User: How does a nanobody grip a stretch of β-strands where greasy side chains sit among charged and polar ones? The target is the sporulation protein YqfC from Eubacteriales.

Target sequence: MKKNKTKNILIKSIKKGLTEGIELPNEIVLNIPLITIIGKNKIVIENFKNIVQYSNENIKVNTSCGIFEIVGKSLFLKELNKNKILIKGILKQFEFM

Starting nanobody: QVQLVESGGGLVQAGGSLRLSCAASGSISSLLQMGWYRQAPGKERELVAAINLGSGVTYYADSVKGRFTISRDNAKNTVYLQMNSLKPEDTAVYYCAAFDLRDNRFYWGQGTQVTVSS

Backbone model:
Amino acid sequence: MKKNKTKNILIKSIKKGLTEGIELPNEIVLNIPLITIIGKNKIVIENFKNIVQYSNENIKVNTSCGIFEIVGKSLFLKELNKNKILIKGILKQFEFM
Amino acid sequence: QVQLVESGGGLVQAGGSLRLSCAASGSISSLLQMGWYRQAPGKERELVAAINLGSGVTYYADSVKGRFTISRDNAKNTVYLQMNSLKPEDTAVYYCAAFDLRDNRFYWGQGTQVTVSS
Repeated sequence: MKKNKTKNILIKSIKKGLTEGIELPNEIVLNIPLITIIGKNKIVIENFKNIVQYSNENIKVNTSCGIFEIVGKSLFLKELNKNKILIKGILKQFEFM
Repeated sequence: QVQLVESGGGLVQAGGSLRLSCAASGSISSLLQMGWYRQAPGKERELVAAINLGSGVTYYADSVKGRFTISRDNAKNTVYLQMNSLKPEDTAVYYCAAFDLRDNRFYWGQGTQVTVSS
């Protein structure tokens, strides 16, 4: 399984959050998902629409940028607040569909 | 709607055991995950243990592995947290939570206090 897609998504998400967060209008910040990937075992998703699929191997999250898919093992959801979830588990692949 | 009712909290000496129960009622057919969170004063809420209601696969925070066990009854509408070898740092309000796919939200119980004295 190739990791190039996963690495590219992570780098983009970090750069976009850091580069654009200082002076972005509130409407843009609130409407765009902020996805933070921490190591190989945690993904935080903020400003998502809804969860459309959940299993221990596959989670799909609907966002304004499309469906974000997470593939892994022993995936579990943790609610951080109403607009912010944490996905824990063994992360293998993630991408926008 | 889903209602969650916790029970089993209390005061216990370090090294002791408690068993928490969480009974789910209401429209529970689409619950996919149940688990236990805890929150000590001045600290963030921490996911302690969870179980996938379909597969039975479990999750434990590192701080409780080997000491705590999550399980469910045969009816699959009650989950338990067996807490062994309790330490003062386990002192917190323990909350039952369930994720419902149909409603696309977490439901929460009111919490039960666990106090571990040294």

Advisor: It has to cover the greasy groups while finding partners for the polar ones it buries. Here the target offers I51, Y54, F76, L77 and L80 for packing, a polar N56 in a loop, and charges at K78, E79 and K88. The starting binder meets this site with all three CDRs and part of its framework.

All structures and binding effects here are computed from modelled interfaces, and none is measured. Numbering runs sequentially along each chain, with no antibody scheme.

User: I'm thinking about L32M/G54R/V57H/Y59D for the binder. Worth it?

Advisor: Probably, yes. A gain in binding is predicted, so this candidate becomes the running best. In CDR2, D59 trades tyrosine's hydrogen bond to target K88 for a salt bridge and still touches target F76. H57 gives up valine's contact with F76 but adds a hydrogen bond to target N56. M32 in CDR1 rests on target Y54 as leucine did, and R54 in CDR2, like the glycine, makes no lasting contact. Better polar pairing is a plausible cause, though no single mutation can be credited.

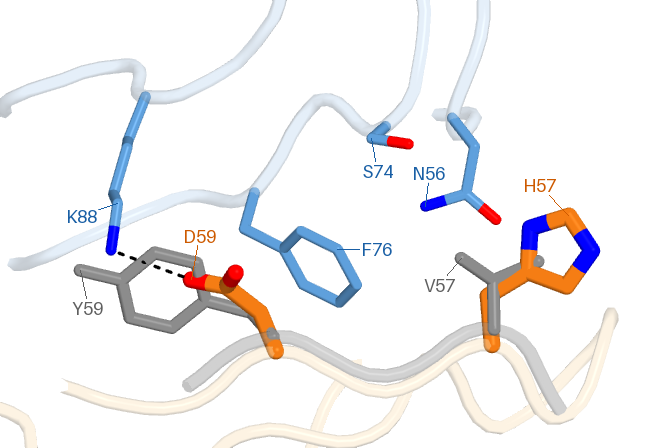
Binder Y59D and V57H near target N56, F76 and K88, with old side chains gray, new ones orange and target residues blue. Here and below, any dashes link polar atoms that lie close in one sampled model; a bond that most other predictions lack is treated as absent in the text.

User: Tell me what Q33V/H57T/F99K/F106R does to affinity for the target.

Advisor: It lowers predicted affinity sharply, and no reliable bound pose emerges. In the running best, Q33 in CDR1 hydrogen-bonds to target Y54 and the L77 backbone, which valine's side chain cannot do. H57 loses the ring that meets target N56. In CDR3, charges replace F99, which covers target I51 and L77, and F106, which covers L77 and E79. Any of these could hurt.

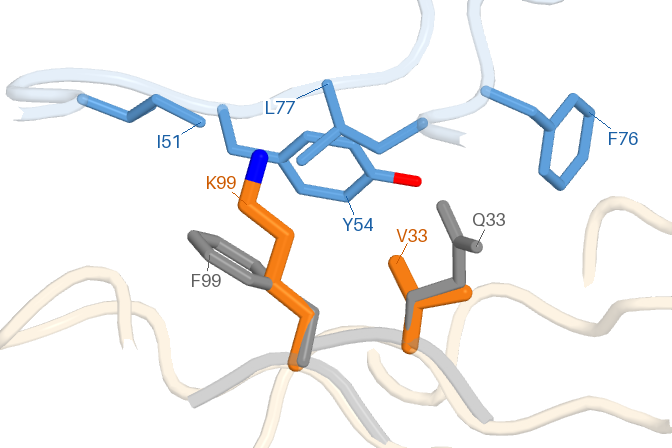
Binder Q33V and F99K overlaid on the earlier pose, with target I51, Y54, F76 and L77.

User: Would N52Y leave the binder binding the target any differently from the running best?

Advisor: Yes, more weakly, by prediction. N52 in CDR2 hydrogen-bonds to target N56. Tyrosine reaches further, lying against target Y54 through N56, L75 and F76, and bonding to Y54 and the backbone of target S55 and L75. But the original bond goes, as do those from binder S55 to target N56 and from binder Y37 to the target E79 backbone. The ring seems to win its contacts by unsettling others.

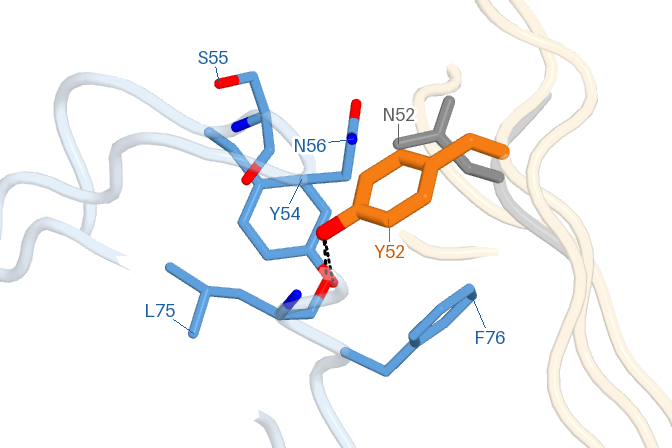
Binder N52Y among target Y54, S55, N56, L75 and F76.

User: Pick the right word for the T58Y variant's binding: stronger or weaker?

Advisor: Weaker, in the prediction. This CDR2 position only grazes target F76 with either side chain, so the ring adds no real packing. The contacts don't explain the drop.

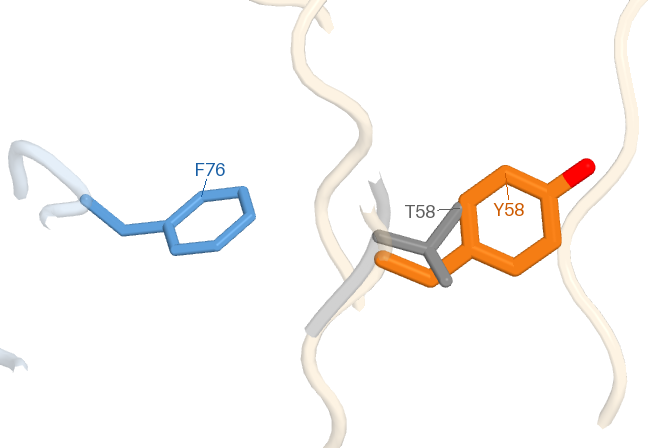
Binder T58Y beside target F76.

User: Is Q33L worth making?

Advisor: Probably not; binding is predicted to fall steeply, with no dependable pose. Binder Q33 nestles against target Y54, F76 and L77, a setting that looks inviting for leucine. Yet its amide also bonds to Y54 and the L77 backbone. Leucine can do neither, which suggests that this greasy spot needs a polar partner.

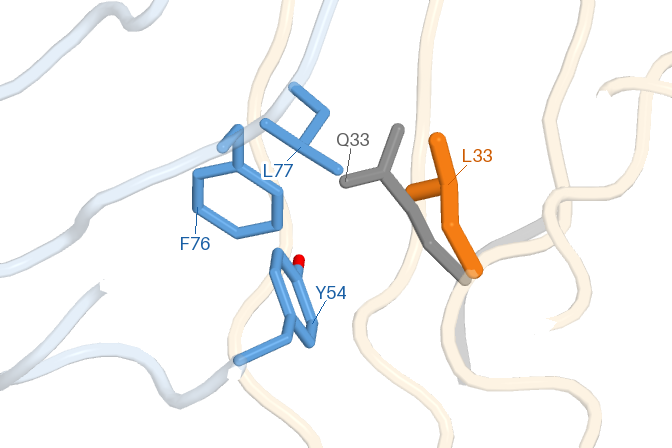
Binder Q33L overlaid on the earlier pose, with target Y54, F76 and L77.

User: What does A50G/S55G/L101I/N104H do to affinity?

Advisor: It lowers it greatly in the model, and the pose becomes uncertain. In CDR2, the glycines remove A50's methyl against target F76 and S55's hydroxyl bond to target N56, and may loosen the loop. In CDR3, the other mutations reshape L101, which leans on target I51, and N104, which touches target N50 and bonds to the I51 backbone. Their effects can't be separated.

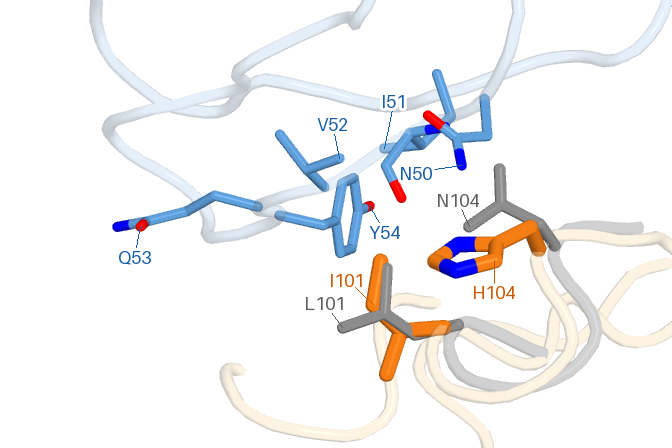
Binder N104H and L101I beside the target strand from N50 to Y54.

User: Would Q33M bind any differently from the running best?

Advisor: Yes, far more weakly by prediction, again without a trustworthy pose. Methionine is unbranched and close to glutamine in size, but lacks the amide that bonds to target Y54 and the L77 backbone. Taken with leucine, this points to lost hydrogen bonding more than to awkward shape.

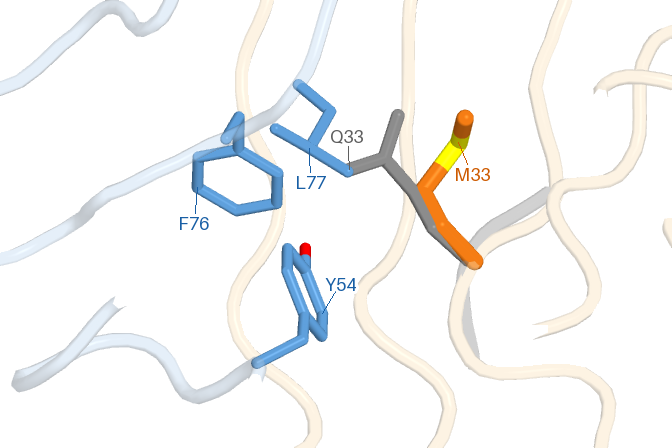
Binder Q33M overlaid on the earlier pose, with target Y54, F76 and L77.

User: Stronger or weaker for M32I?

Advisor: Weaker, as modelled. Isoleucine still touches target Y54, as methionine does, but the neighboring binder Q33 no longer packs against that ring. Branching close to the backbone may nudge CDR1 out of position.

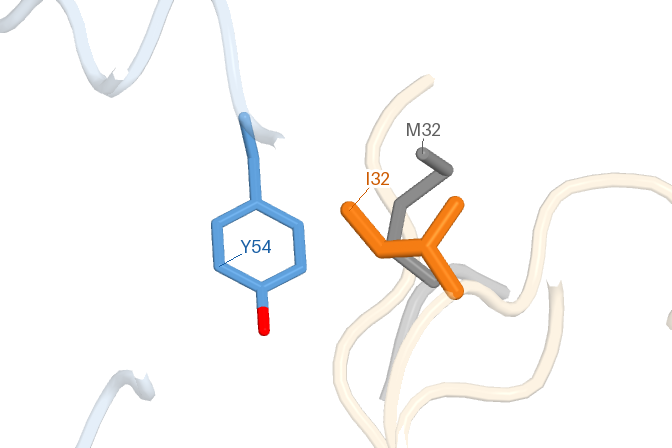
Binder M32I beside target Y54.

User: I'm considering S55F/F99L/L101F/F106D. Worth it?

Advisor: Probably not; a large loss of binding is predicted, and the model can't place the binder with confidence. Binder S55 loses the hydroxyl that bonds to target N56. Over target I51 and L77, F99 shrinks while L101 grows. F106D puts a negative charge where a ring lay against target L77 and E79, so repulsion may contribute, though nothing isolates it.

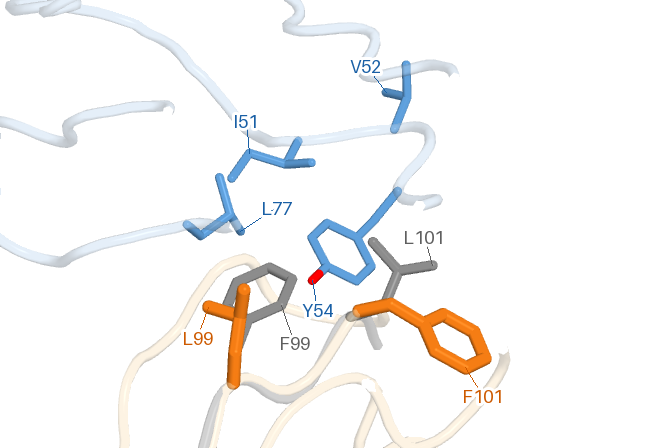
Binder F99L and L101F overlaid on the earlier pose, with target I51, V52, Y54 and L77.

User: Tell me what S55Y does to affinity.

Advisor: It cuts predicted affinity sharply and leaves no convincing pose. Binder S55 in CDR2 hydrogen-bonds to target N56. Tyrosine also has a hydroxyl, but at the far end of a bulky ring, so it probably misses that partner and may crowd the target's loop.

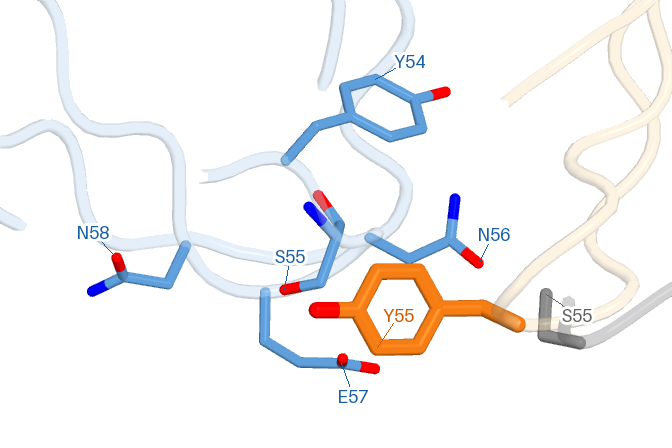
Binder S55Y overlaid on the earlier pose, with target residues Y54 to N58.

User: Would N52Y/D59T/N104R/F106Y change how the binder binds?

Advisor: Yes, it is expected to bind much more weakly, with the pose unresolved. N52Y is already unfavorable alone. D59T also removes the charge that pairs with target K88, N104R replaces the amide bonded to the target I51 backbone, and F106Y adds a hydroxyl to the ring by target L77 and E79. How they share the further loss is unclear.

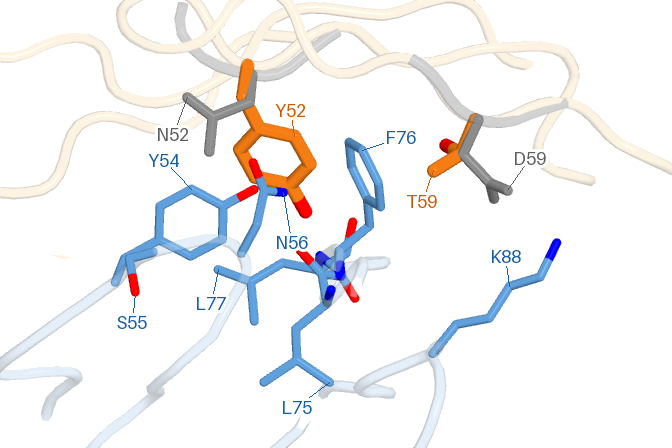
Binder N52Y and D59T overlaid on the earlier pose, with target residues including Y54, N56, F76 and K88.

User: Pick the word for F106L: stronger or weaker?

Advisor: Stronger, by prediction, and it becomes the running best. In CDR3, phenylalanine lay against target L77 and E79, whereas leucine reaches target L80. Binder F99 now extends to target Y54 and L80 as well. In the framework, Y37 shifts its backbone hydrogen bond from target E79 to K78, and W108 loses its bond to E79. Binder N52 also loses its bond to target N56. The smaller side chain seems to let CDR3 settle onto the hydrophobic patch, outweighing those losses.

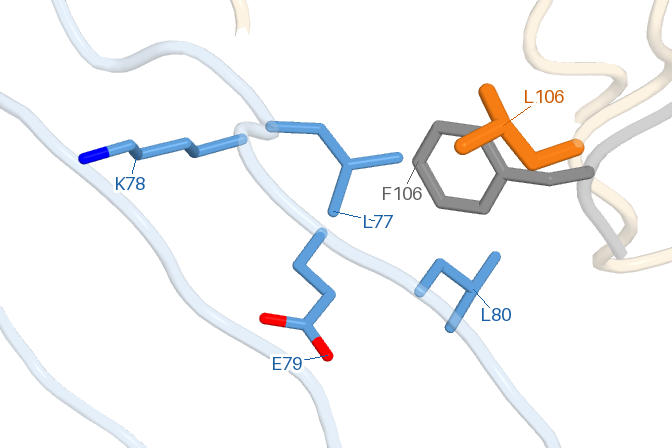
Binder F106L beside target L77, K78, E79 and L80.

User: What about D100S? Worth it?

Advisor: Probably, yes. A large gain in binding is predicted, making this the running best. Neither aspartate nor serine at this CDR3 position keeps a contact with the target, so the contacts don't explain it. Removing a charge between binder F99 and L101 might help the loop take its bound shape, but that is conjecture.

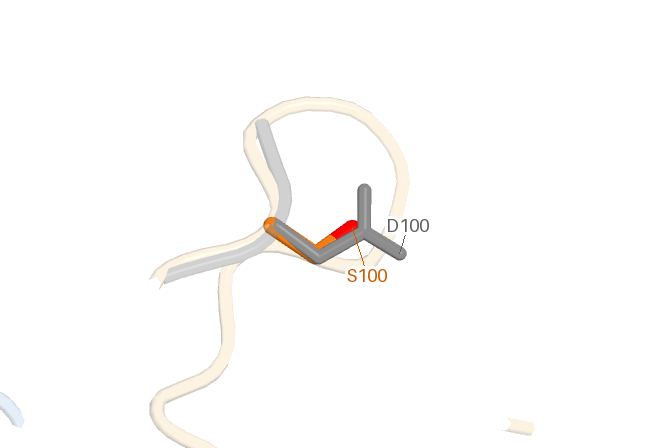
Binder D100S, with no target residue close enough to draw.

User: What does A50V/I51V/F99L/L106N in the binder do to affinity?

Advisor: It lowers it greatly in the prediction, and no credible pose remains. In CDR2, A50V adds bulk against target F76, while I51V trims a residue that only brushes it. F99L removes the ring spanning target I51, Y54, L77 and L80. L106N puts a polar amide where leucine now meets target L77 and L80. Weakened hydrophobic cover is plausible, but no one mutation can be blamed.

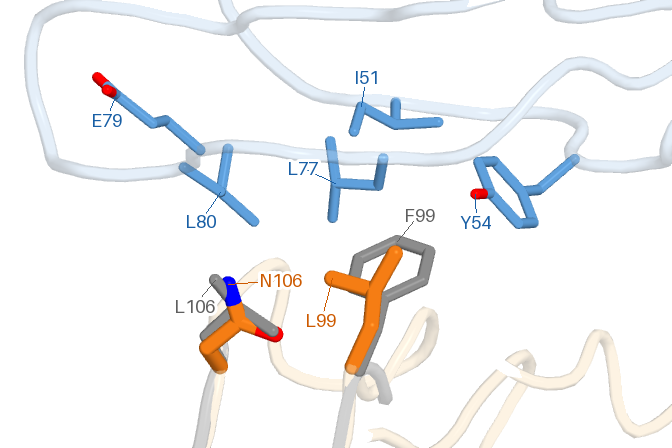
Binder F99L and L106N overlaid on the earlier pose, with target I51, Y54, L77, E79 and L80.

User: Would H57F bind any differently from the running best?

Advisor: No, essentially no differently as modelled, so histidine stays. Phenylalanine still lies against target N56 but can't hydrogen-bond to it, while binder N52 regains its own bond to N56. That exchange may even things out, and histidine's bond looks dispensable.

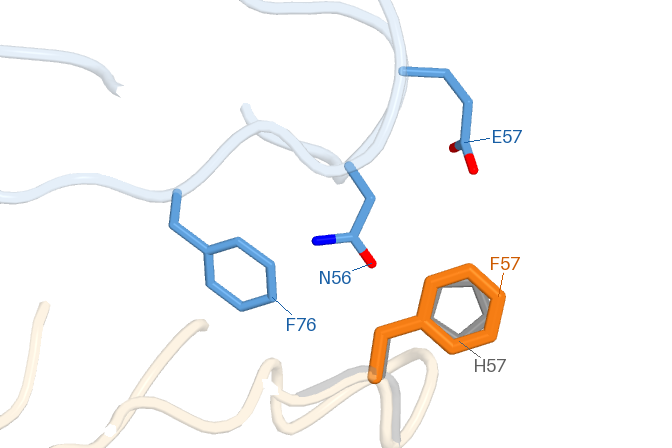
Binder H57F near target N56, E57 and F76.

User: Stronger or weaker for I51M in the binder?

Advisor: Neither; predicted binding is about equal, and isoleucine stays. Both side chains only skim target F76, so this CDR2 swap probably changes little at the interface.

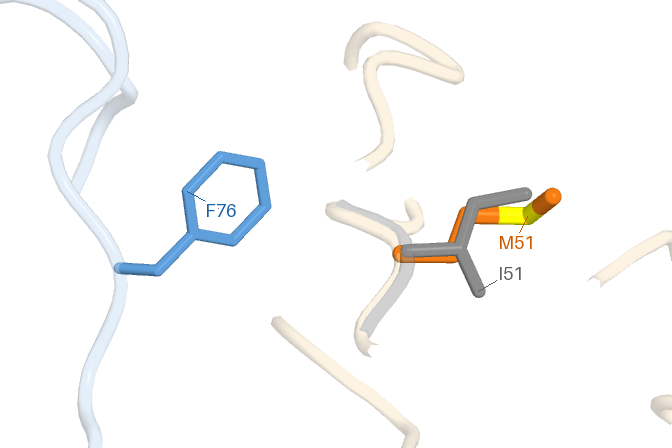
Binder I51M near target F76.

User: And L106F, is that worth it?

Advisor: Probably not; binding is predicted to fall. The restored ring touches target L77, K78 and E79 but leaves L80, and recovering binder N52's bond to target N56 doesn't make up for it. Leucine is thus favored with either aspartate or serine at binder position 100, likely because it fits against L80.

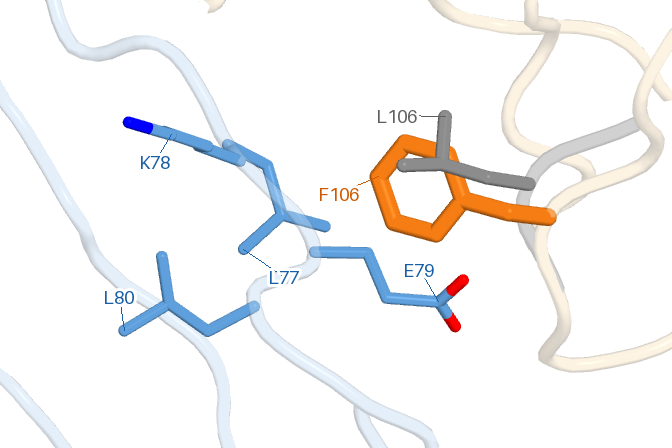
Binder L106F beside target L77, K78, E79 and L80.

User: Which design comes out best overall?

Advisor: The one carrying L32M/G54R/V57H/Y59D/D100S/F106L. It is predicted to bind far better than the start, with a confidently modelled interface.

Final nanobody: QVQLVESGGGLVQAGGSLRLSCAASGSISSLMQMGWYRQAPGKERELVAAINLRSGHTDYADSVKGRFTISRDNAKNTVYLQMNSLKPEDTAVYYCAAFSLRDNRLYWGQGTQVTVSS

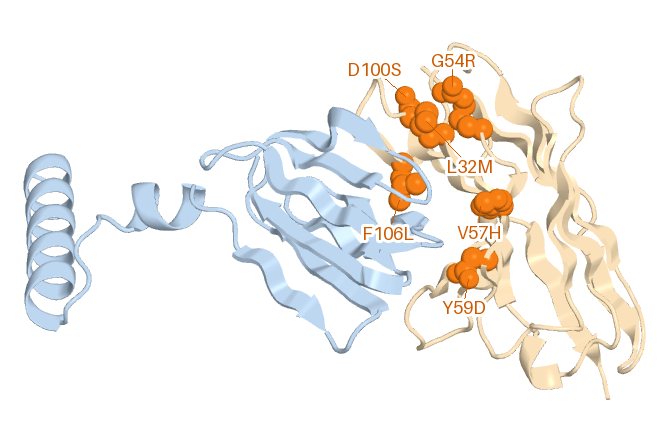
The final complex, with the target pale blue, the binder pale orange and side chains that differ from the start as orange spheres.

User: So what does this target want from a binder?

Advisor: The predictions favor hydrophobic cover anchored by well-placed polar groups. Binder Q33 is the clearest anchor, its amide bonding to target Y54 and the L77 backbone. In CDR3, F99, L101 and L106 cover the patch formed by target I51, Y54, L77 and L80, with leucine preferred to phenylalanine at 106. Binder N104 bonds to the target I51 backbone and D59 pairs with target K88, although 59, 99, 101 and 104 are only ever changed alongside other positions.

Around target N56, the predictions favor the compact, polar N52 and S55 of the binder, while position 57 accepts histidine or phenylalanine. Serine is strongly preferred to aspartate at binder position 100, despite making no steady contact.

They argue against hydrophobic replacements for binder Q33, isoleucine at 32 and tyrosine at 52, 55 or 58. Charged or strongly polar groups at 99 and 106 also look risky, though that evidence comes only from combined mutations.